# Reading mutations in a minibinder against an aldehyde-activating protein

The target is an aldehyde-activating protein from Alphaproteobacteria, or possibly one domain of it.

Target sequence: MDTVQLLAGGCLCGQIRYELTAAPQLTAICHCTHCQKQSGSAFSLNLVVQRSGLAVSGDLASYKDHGESGTVIYRQFCPDCGSPIISVPSDKPEIAYVKVGTLDDKGGIDPEVQIWCSSAQPWWSSQSEIPAFDRSL

Starting binder, 63 residues: QSAFELLLEILNDPEFQDEKFQRLIIRVYDRNMENGPYSDEALIAFLEDLRDSFRSGTFFDDF

Backbone model:
């Protein structure tokens, strides 16, 4: 009974939909300040996926950002409702970071790592032990 | 080279003896082998990215 469940999601208004045809490679919390601003939250929660396993319908808008190291990342969102959907690192275009908050079903999500914890809010703590790094790995 | 052989190479390399990193890379390997339909090639590439990110501090800068 260990069939990989198809994950799907979309933006708040529904014009963006996506499906994952393969399990994520990693589930990660990022505390960096860019993720805070982009998500409108204390951190972002992300699925690292192969883009070949991600099917998206609808029209994404894109914002060209620079990460803490200066690496270019394209932050893609719904232009109608603003929902952040995916980010694409320019140096690894085969990878996408799917924003967990846009999944239809989040119950099986298990964060495996936290990065940029030096920027984490002092009131934040996870319920379980999640390997934590002060900055990138 | 297989994903398992690469994992062992990383775990045995003196440069990568950080306990937190080792727990992460083992967990990633195990989960991808149990649940992932990813090819061995894709898992190898991801393990290499984790290794290089740890070495340089640049891979998972931002999501």
């Amino acid at each position: 009974m260990d069939t990989v469940q198809l994950l799907a999601g979309g933006c708040l208004c529904g014009q963006i939909r996506y499906e994952l045809t393969a399990a994520p490679q990693l589930t990660a919390i990022c505390h960096c300040t860019h993720c805070q601003k982009q998500s409108g939250s204390a951190f972002s929660l992300n699925l690292v996926v192969q883009r070949s396993g991600l099917a998206v319908s609808g029209d994404l808008a894109s914002y060209k950002d620079h990460g803490e190291s200066g690496t270019v990342i394209y932050r893609q969102f719904c232009p109608d409702c603003g929902s952040p959907i995916i980010s694409v690192p320019s140096d690894k275009p085969e990878i996408a970071y799917v924003k967990v908050g846009t999944l239809d079903d989040k119950g099986g999500i298990d964060p495996e790592v936290q990065i940029w914890c030096s920027s984490a809010q002092p009131w934040w703590s996870s319920q379980s032990e999640i390997p934590a790094f002060d900055r990138s790995l | 080279q297989s994903a398992f052989e690469l994992l062992l190479e990383i775990l045995n390399d003196p440069e990568f003896q950080d306990e937190k990193f080792q727990r992460l890379i083992i967990r990633v390997y195990d989960r991808n082998m149990e649940n992932g339909p990813y090819s061995d090639e894709a898992l190898i590439a991801f393990l290499e990215d984790l290794r290089d990110s740890f070495r340089s501090g640049t891979f998972f800068d931002d999501f």

The target's site spans strands and loops, mixing hydrophobic residues such as Leu26, Tyr97, Ile115 and Phe133 with charged ones such as Arg75, Lys92 and Glu112. The binder meets it mainly with its second and third helices and its C-terminal tail.

Every structure and binding outcome here comes from computation, not experiment. Each variant is built on the best binder so far, called the current lead, and compared with it.

## K20Q

Is K20Q predicted to help binding, hurt it, or be neutral? It helps. On the binder's second helix, Gln20 keeps the lysine's hydrogen bond to the backbone of target Ala132 and rests against that residue as well as Phe133. Binder Arg23 and Leu24 also gain contact with target Pro131, so an uncharged side chain may let the helix settle against this nonpolar loop. This variant becomes the current lead.

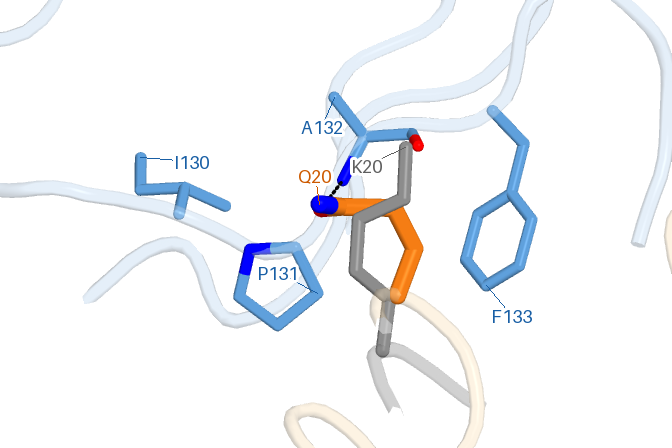
K20Q beside target Pro131, Ala132 and Phe133, with the old side chain gray, the new one orange and the target's residues blue. These views use one predicted model apiece and draw its polar contacts as dashes; only those that persist from model to model count as bonds in the text.

## S53P, F59Q, F60S and D62I

Do S53P, F59Q, F60S and D62I make a better predicted binder? No, a far worse one, which cannot be placed reliably on the target. In the current lead, binder Phe60 lies against target Leu26, Val48 and Leu137, a surface serine would cover poorly. Proline may also distort the third helix, but no single mutation can be blamed.

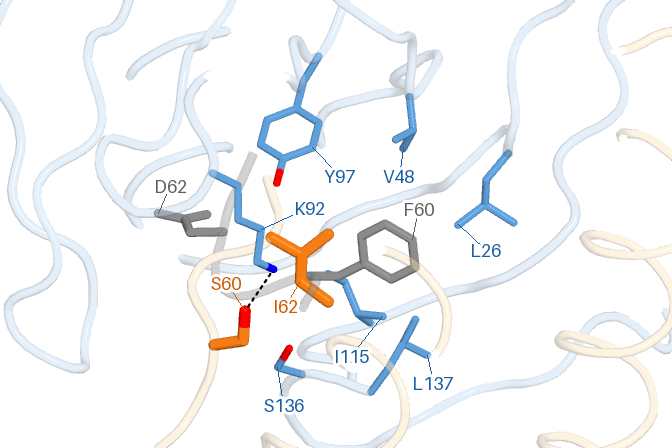
D62I and F60S, with target residues including Leu26, Val48 and Leu137.

## R23K and R55K

Can you tell whether R23K and R55K affect predicted binding? They don't appear to. On the second helix, Lys23 preserves the salt bridge to target Glu129 but loses contact with Pro131. Position 55, on the third helix, has no lasting target contact with either side chain. The current lead stays.

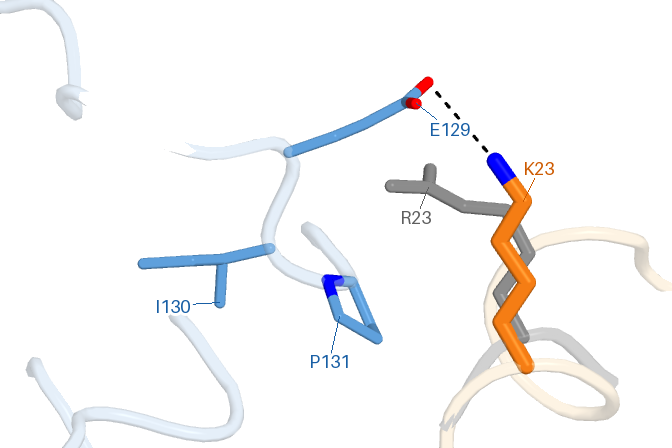
R23K near target Glu129, Ile130 and Pro131.

## F59Q and D62M

Is the F59Q and D62M variant a poorer predicted binder than the current lead? No, an equivalent one. In the tail, Gln59 touches target Lys92 just as phenylalanine does. Met62 trades a salt bridge with target Arg75 for contact with His34, His66 and Ile73, and removes a negative charge near target Asp65. These effects may cancel, and neither mutation is kept.

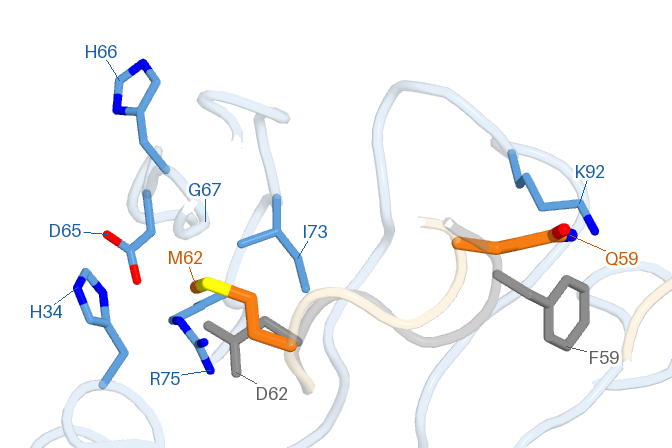
D62M and F59Q with target His34, Asp65, Arg75 and Lys92.

## P37Q, Y38M, D49L and S53E

How would you rate P37Q, Y38M, D49L and S53E: helpful, harmful or neutral? Helpful, the prediction says. In the loop before the third helix, Gln37 and Met38 retain contact with target Ala23 and Gln25, respectively. On the helix itself, Leu49 now leans against target Lys92, while Glu53 forms a salt bridge with it.

Lysine has a hydrocarbon stem and a charged tip, so this pairing plausibly suits it, though the credit belongs to the whole set. All four mutations are carried forward.

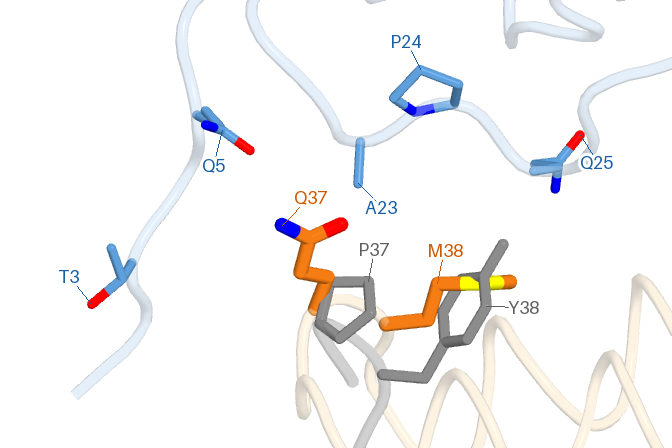
Y38M and P37Q near target Ala23, Pro24 and Gln25.

## N32R

Does N32R improve the modelled binding? No, it worsens it. Asn32, on the second helix, has no regular target partner, whereas Arg32 bonds to target Glu112 and the backbone of Gln25. Binder Arg31 loses those very interactions and turns to target Asp110. The new arginine seems to displace its neighbor, and it is discarded.

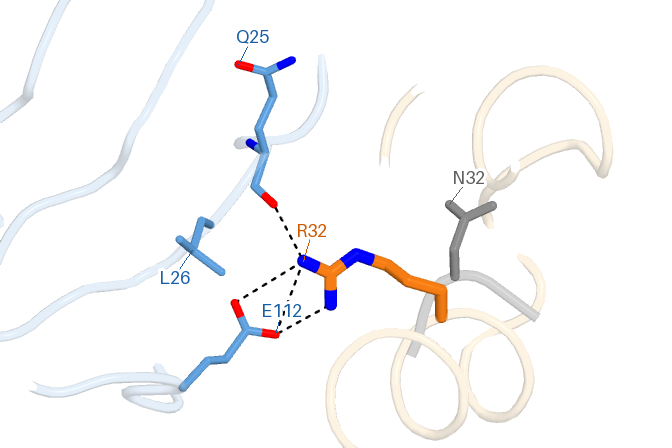
N32R with target Gln25, Leu26 and Glu112.

## F46A

Would you say F46A affects predicted binding? It doesn't appear to. Removing this ring from the third helix gives up target Leu26 but preserves contact with Gln25. Binder Leu50 picks up the contact with Leu26, which may compensate. The current lead keeps Phe46.

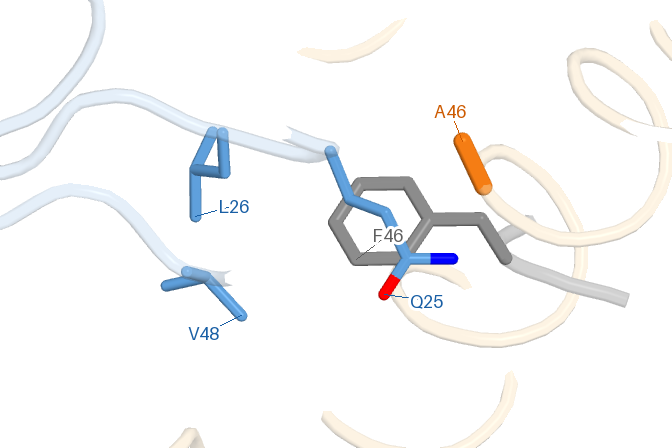
F46A beside target Gln25, Leu26 and Val48.

## Q20M, R31Y, F59W and F63Q

Is the variant with Q20M, R31Y, F59W and F63Q expected to bind more poorly? Yes, far more poorly, and no dependable bound structure emerges. In the current lead, Phe63 sits in a target pocket that includes Ala28, Cys30, Val48, Tyr97 and Ile115, while binder Arg31 pairs with target Glu112. Burying a polar glutamine and removing that charge could both be costly, but the four mutations are not separated.

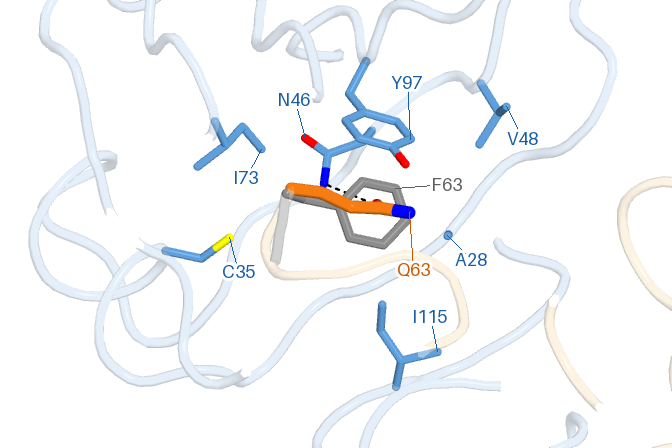
F63Q among target Ala28, Val48, Tyr97 and Ile115.

## R23E, E53H, G57N and D62Y

Do R23E, E53H, G57N and D62Y help, hurt or do neither? They hurt predicted binding. Tyr62 touches a broad target patch including His34, Glu68 and Trp116, and Asn57 keeps a backbone hydrogen bond to target Ser136. However, the salt bridges to target Arg75 and Lys92 disappear, and Glu23 lacks the arginine's hydrogen bond to target Glu129. The polar losses may outweigh the added surface, and the set is dropped.

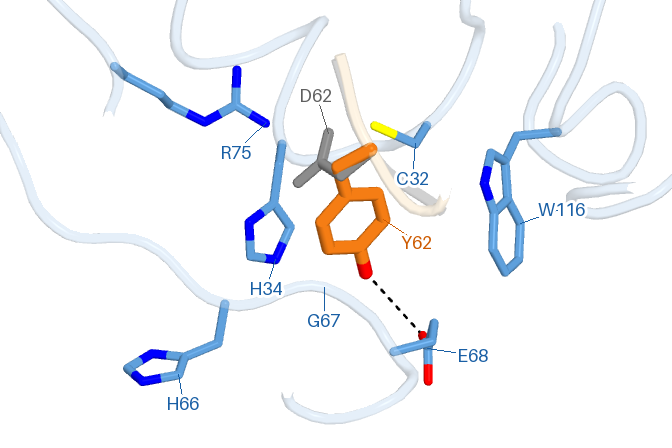
D62Y with target His34, Glu68, Arg75 and Trp116.

## N32R and F63I

Do N32R and F63I give a better computed binder? No, a worse one. Arg32 again takes over the partners of binder Arg31. Ile63 stays in the pocket with its backbone hydrogen bonds intact, though it no longer reaches target Ala28 or Val48. Since N32R hurts on its own, this result says little about isoleucine. The current lead is unchanged.

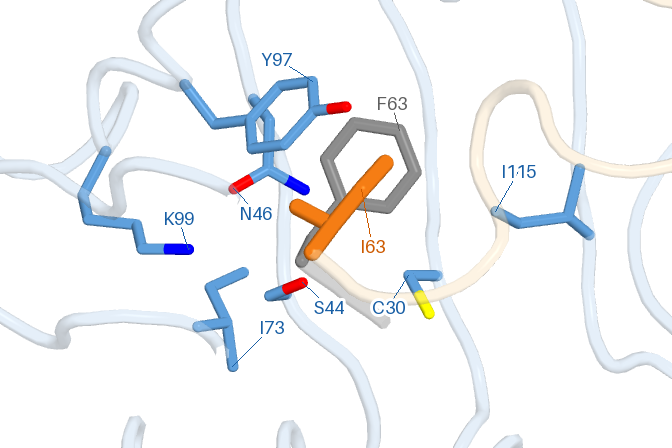
F63I among target Cys30, Asn46, Tyr97 and Ile115.

## D62H and F63I

Can you tell whether D62H and F63I affect binding? They seem to: predicted binding improves. His62 gives up the salt bridge to target Arg75, but touches Gly67, hydrogen-bonds to the backbone of Glu68 and puts no negative charge beside Asp65. Ile63 nestles against target Cys30, Asn46, Tyr97 and Ile115.

Relief of repulsion is unlikely to be the whole story, since the Met62 and Tyr62 variants remove that charge too. Neither mutation is tested alone, and both join the current lead.

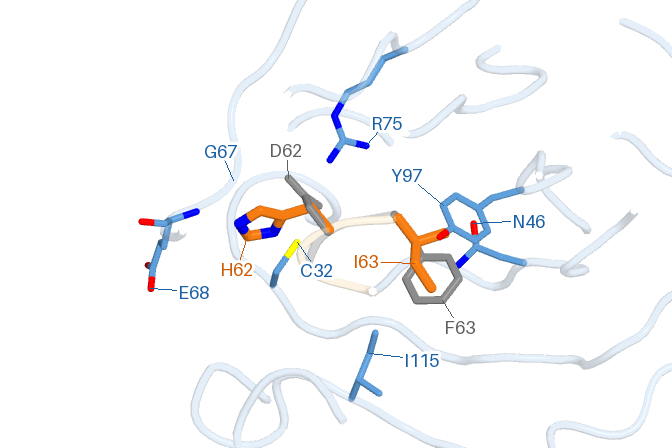
F63I and D62H with target Gly67, Glu68, Tyr97 and Ile115.

## D18G and L49F

Is the D18G and L49F variant a poorer binder in the model? No, it is about equal. Binder Asp18 only grazes target Phe133, so glycine has little contact to lose. Phe49 still meets target Lys92 but lacks leucine's contact with Ile95. Neither mutation is adopted.

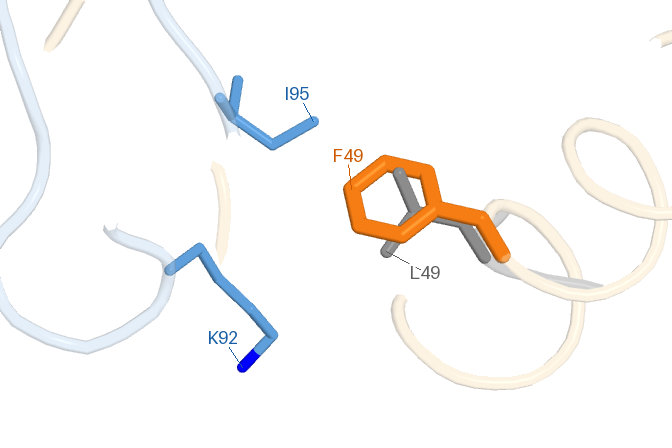
L49F beside target Lys92 and Ile95.

## L24M and I63S

How do L24M and I63S rate: helpful, harmful or neutral? Very harmful to predicted binding. Ser63 keeps backbone hydrogen bonds to target Ser87 and Lys99, but among the residues lining the pocket it touches only Tyr97. On the second helix, Met24 exchanges target Phe133 for Leu137. An underfilled pocket is the likelier cause, although Met24 may contribute. The variant is set aside.

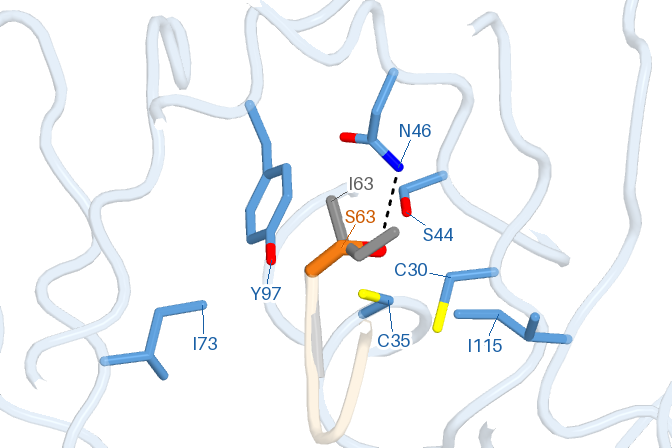
I63S among target Cys30, Asn46, Tyr97 and Ile115.

## F21Y, R27L, S39E and L50I

Are F21Y, R27L, S39E and L50I expected to make a better binder? No, a much worse one. On the second helix, Leu27 cannot reproduce arginine's salt bridge to target Asp110 or its hydrogen bond to the backbone of Pro111, and Tyr21 only brushes target Phe133. Binder positions 39 and 50 make little or no contact before or after. The second-helix losses offer a plausible explanation, and the current lead stands.

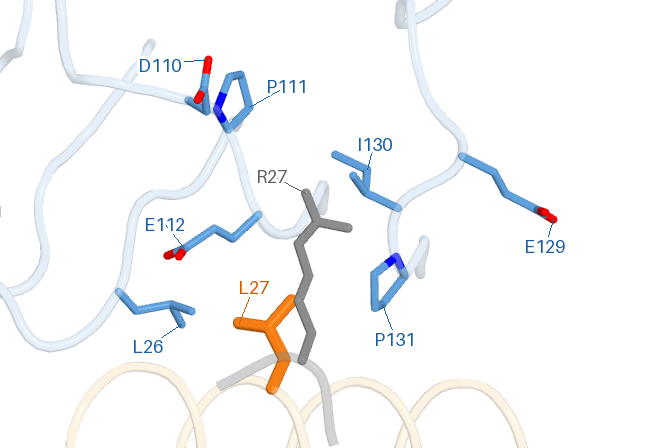
R27L near target Asp110, Pro111 and Glu112.

## F46A with His62 and Ile63 in place

Would you say F46A affects binding in this background? It seems to: computed binding improves, and the mutation is kept. Ala46 again retains target Gln25 and loses Leu26. This time, in the tail, Thr58 reaches target Thr71 and the backbone of binder Phe59 hydrogen-bonds to target Tyr97, although Ile63 loses its bond to target Arg75. Removing the ring may let the altered tail sit better, which would explain why the same mutation is neutral earlier.

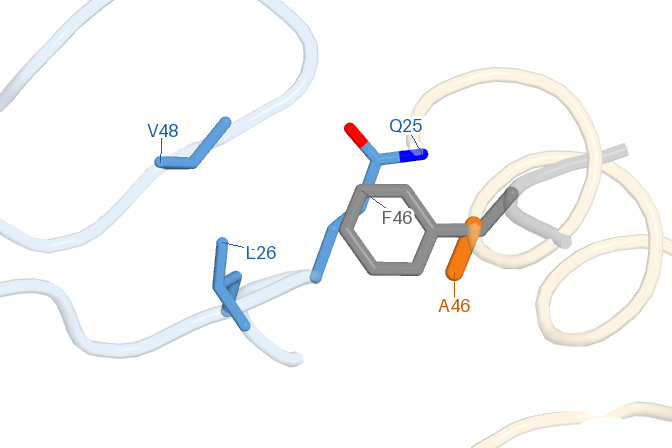
F46A with target Gln25, Leu26 and Val48.

## Q37L

Is the Q37L variant a poorer predicted binder than the current lead? No, an equivalent one. The binder's loop loses its backbone hydrogen bonds with target Thr3, and Leu37 only skims the nearby surface, while binder Met38 gains contact with target Ala23. These peripheral contacts seem to matter little, and Gln37 stays.

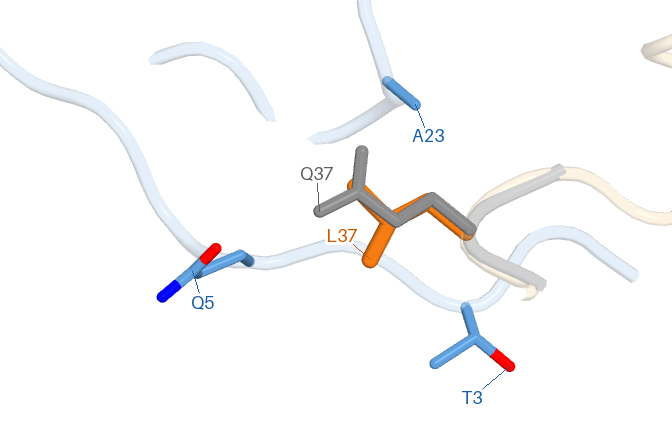
Q37L near target Thr3, Gln5 and Ala23.

## What this target wants from a binder

The best design carries K20Q, P37Q, Y38M, F46A, D49L, S53E, D62H and F63I, and is predicted to bind far better than the starting binder.

Final sequence: QSAFELLLEILNDPEFQDEQFQRLIIRVYDRNMENGQMSDEALIAALELLRDEFRSGTFFDHI

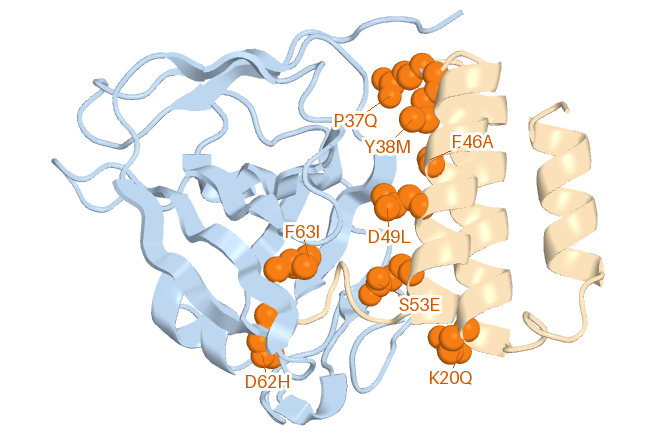
The final complex, with the target pale blue, the binder pale orange and the side chains that differ from the start as orange spheres.

The predictions favor a tail with substantial hydrophobic side chains: Ile63 in the pocket by target Cys30, Tyr97 and Ile115, and binder Phe60 across target Leu26, Val48 and Leu137. Histidine at binder position 62 does well alongside Ile63.

On the second helix, they favor uncharged Gln20 and hydrophobic Phe21 and Leu24 around target Phe133, with binder Arg27 and Arg31 facing target Asp110 and Glu112. On the third, Leu49 and Glu53 belong to a favorable set, though the salt bridge to target Lys92 is absent from the final model. Small Ala46 is preferred once the tail has changed.

The predictions disfavor an arginine at binder position 32, where it appears to compete with Arg31. Polar replacements at 60 or 63, proline at 53 and loss of Arg27 or Arg31 also look best avoided, although each appears only alongside other mutations.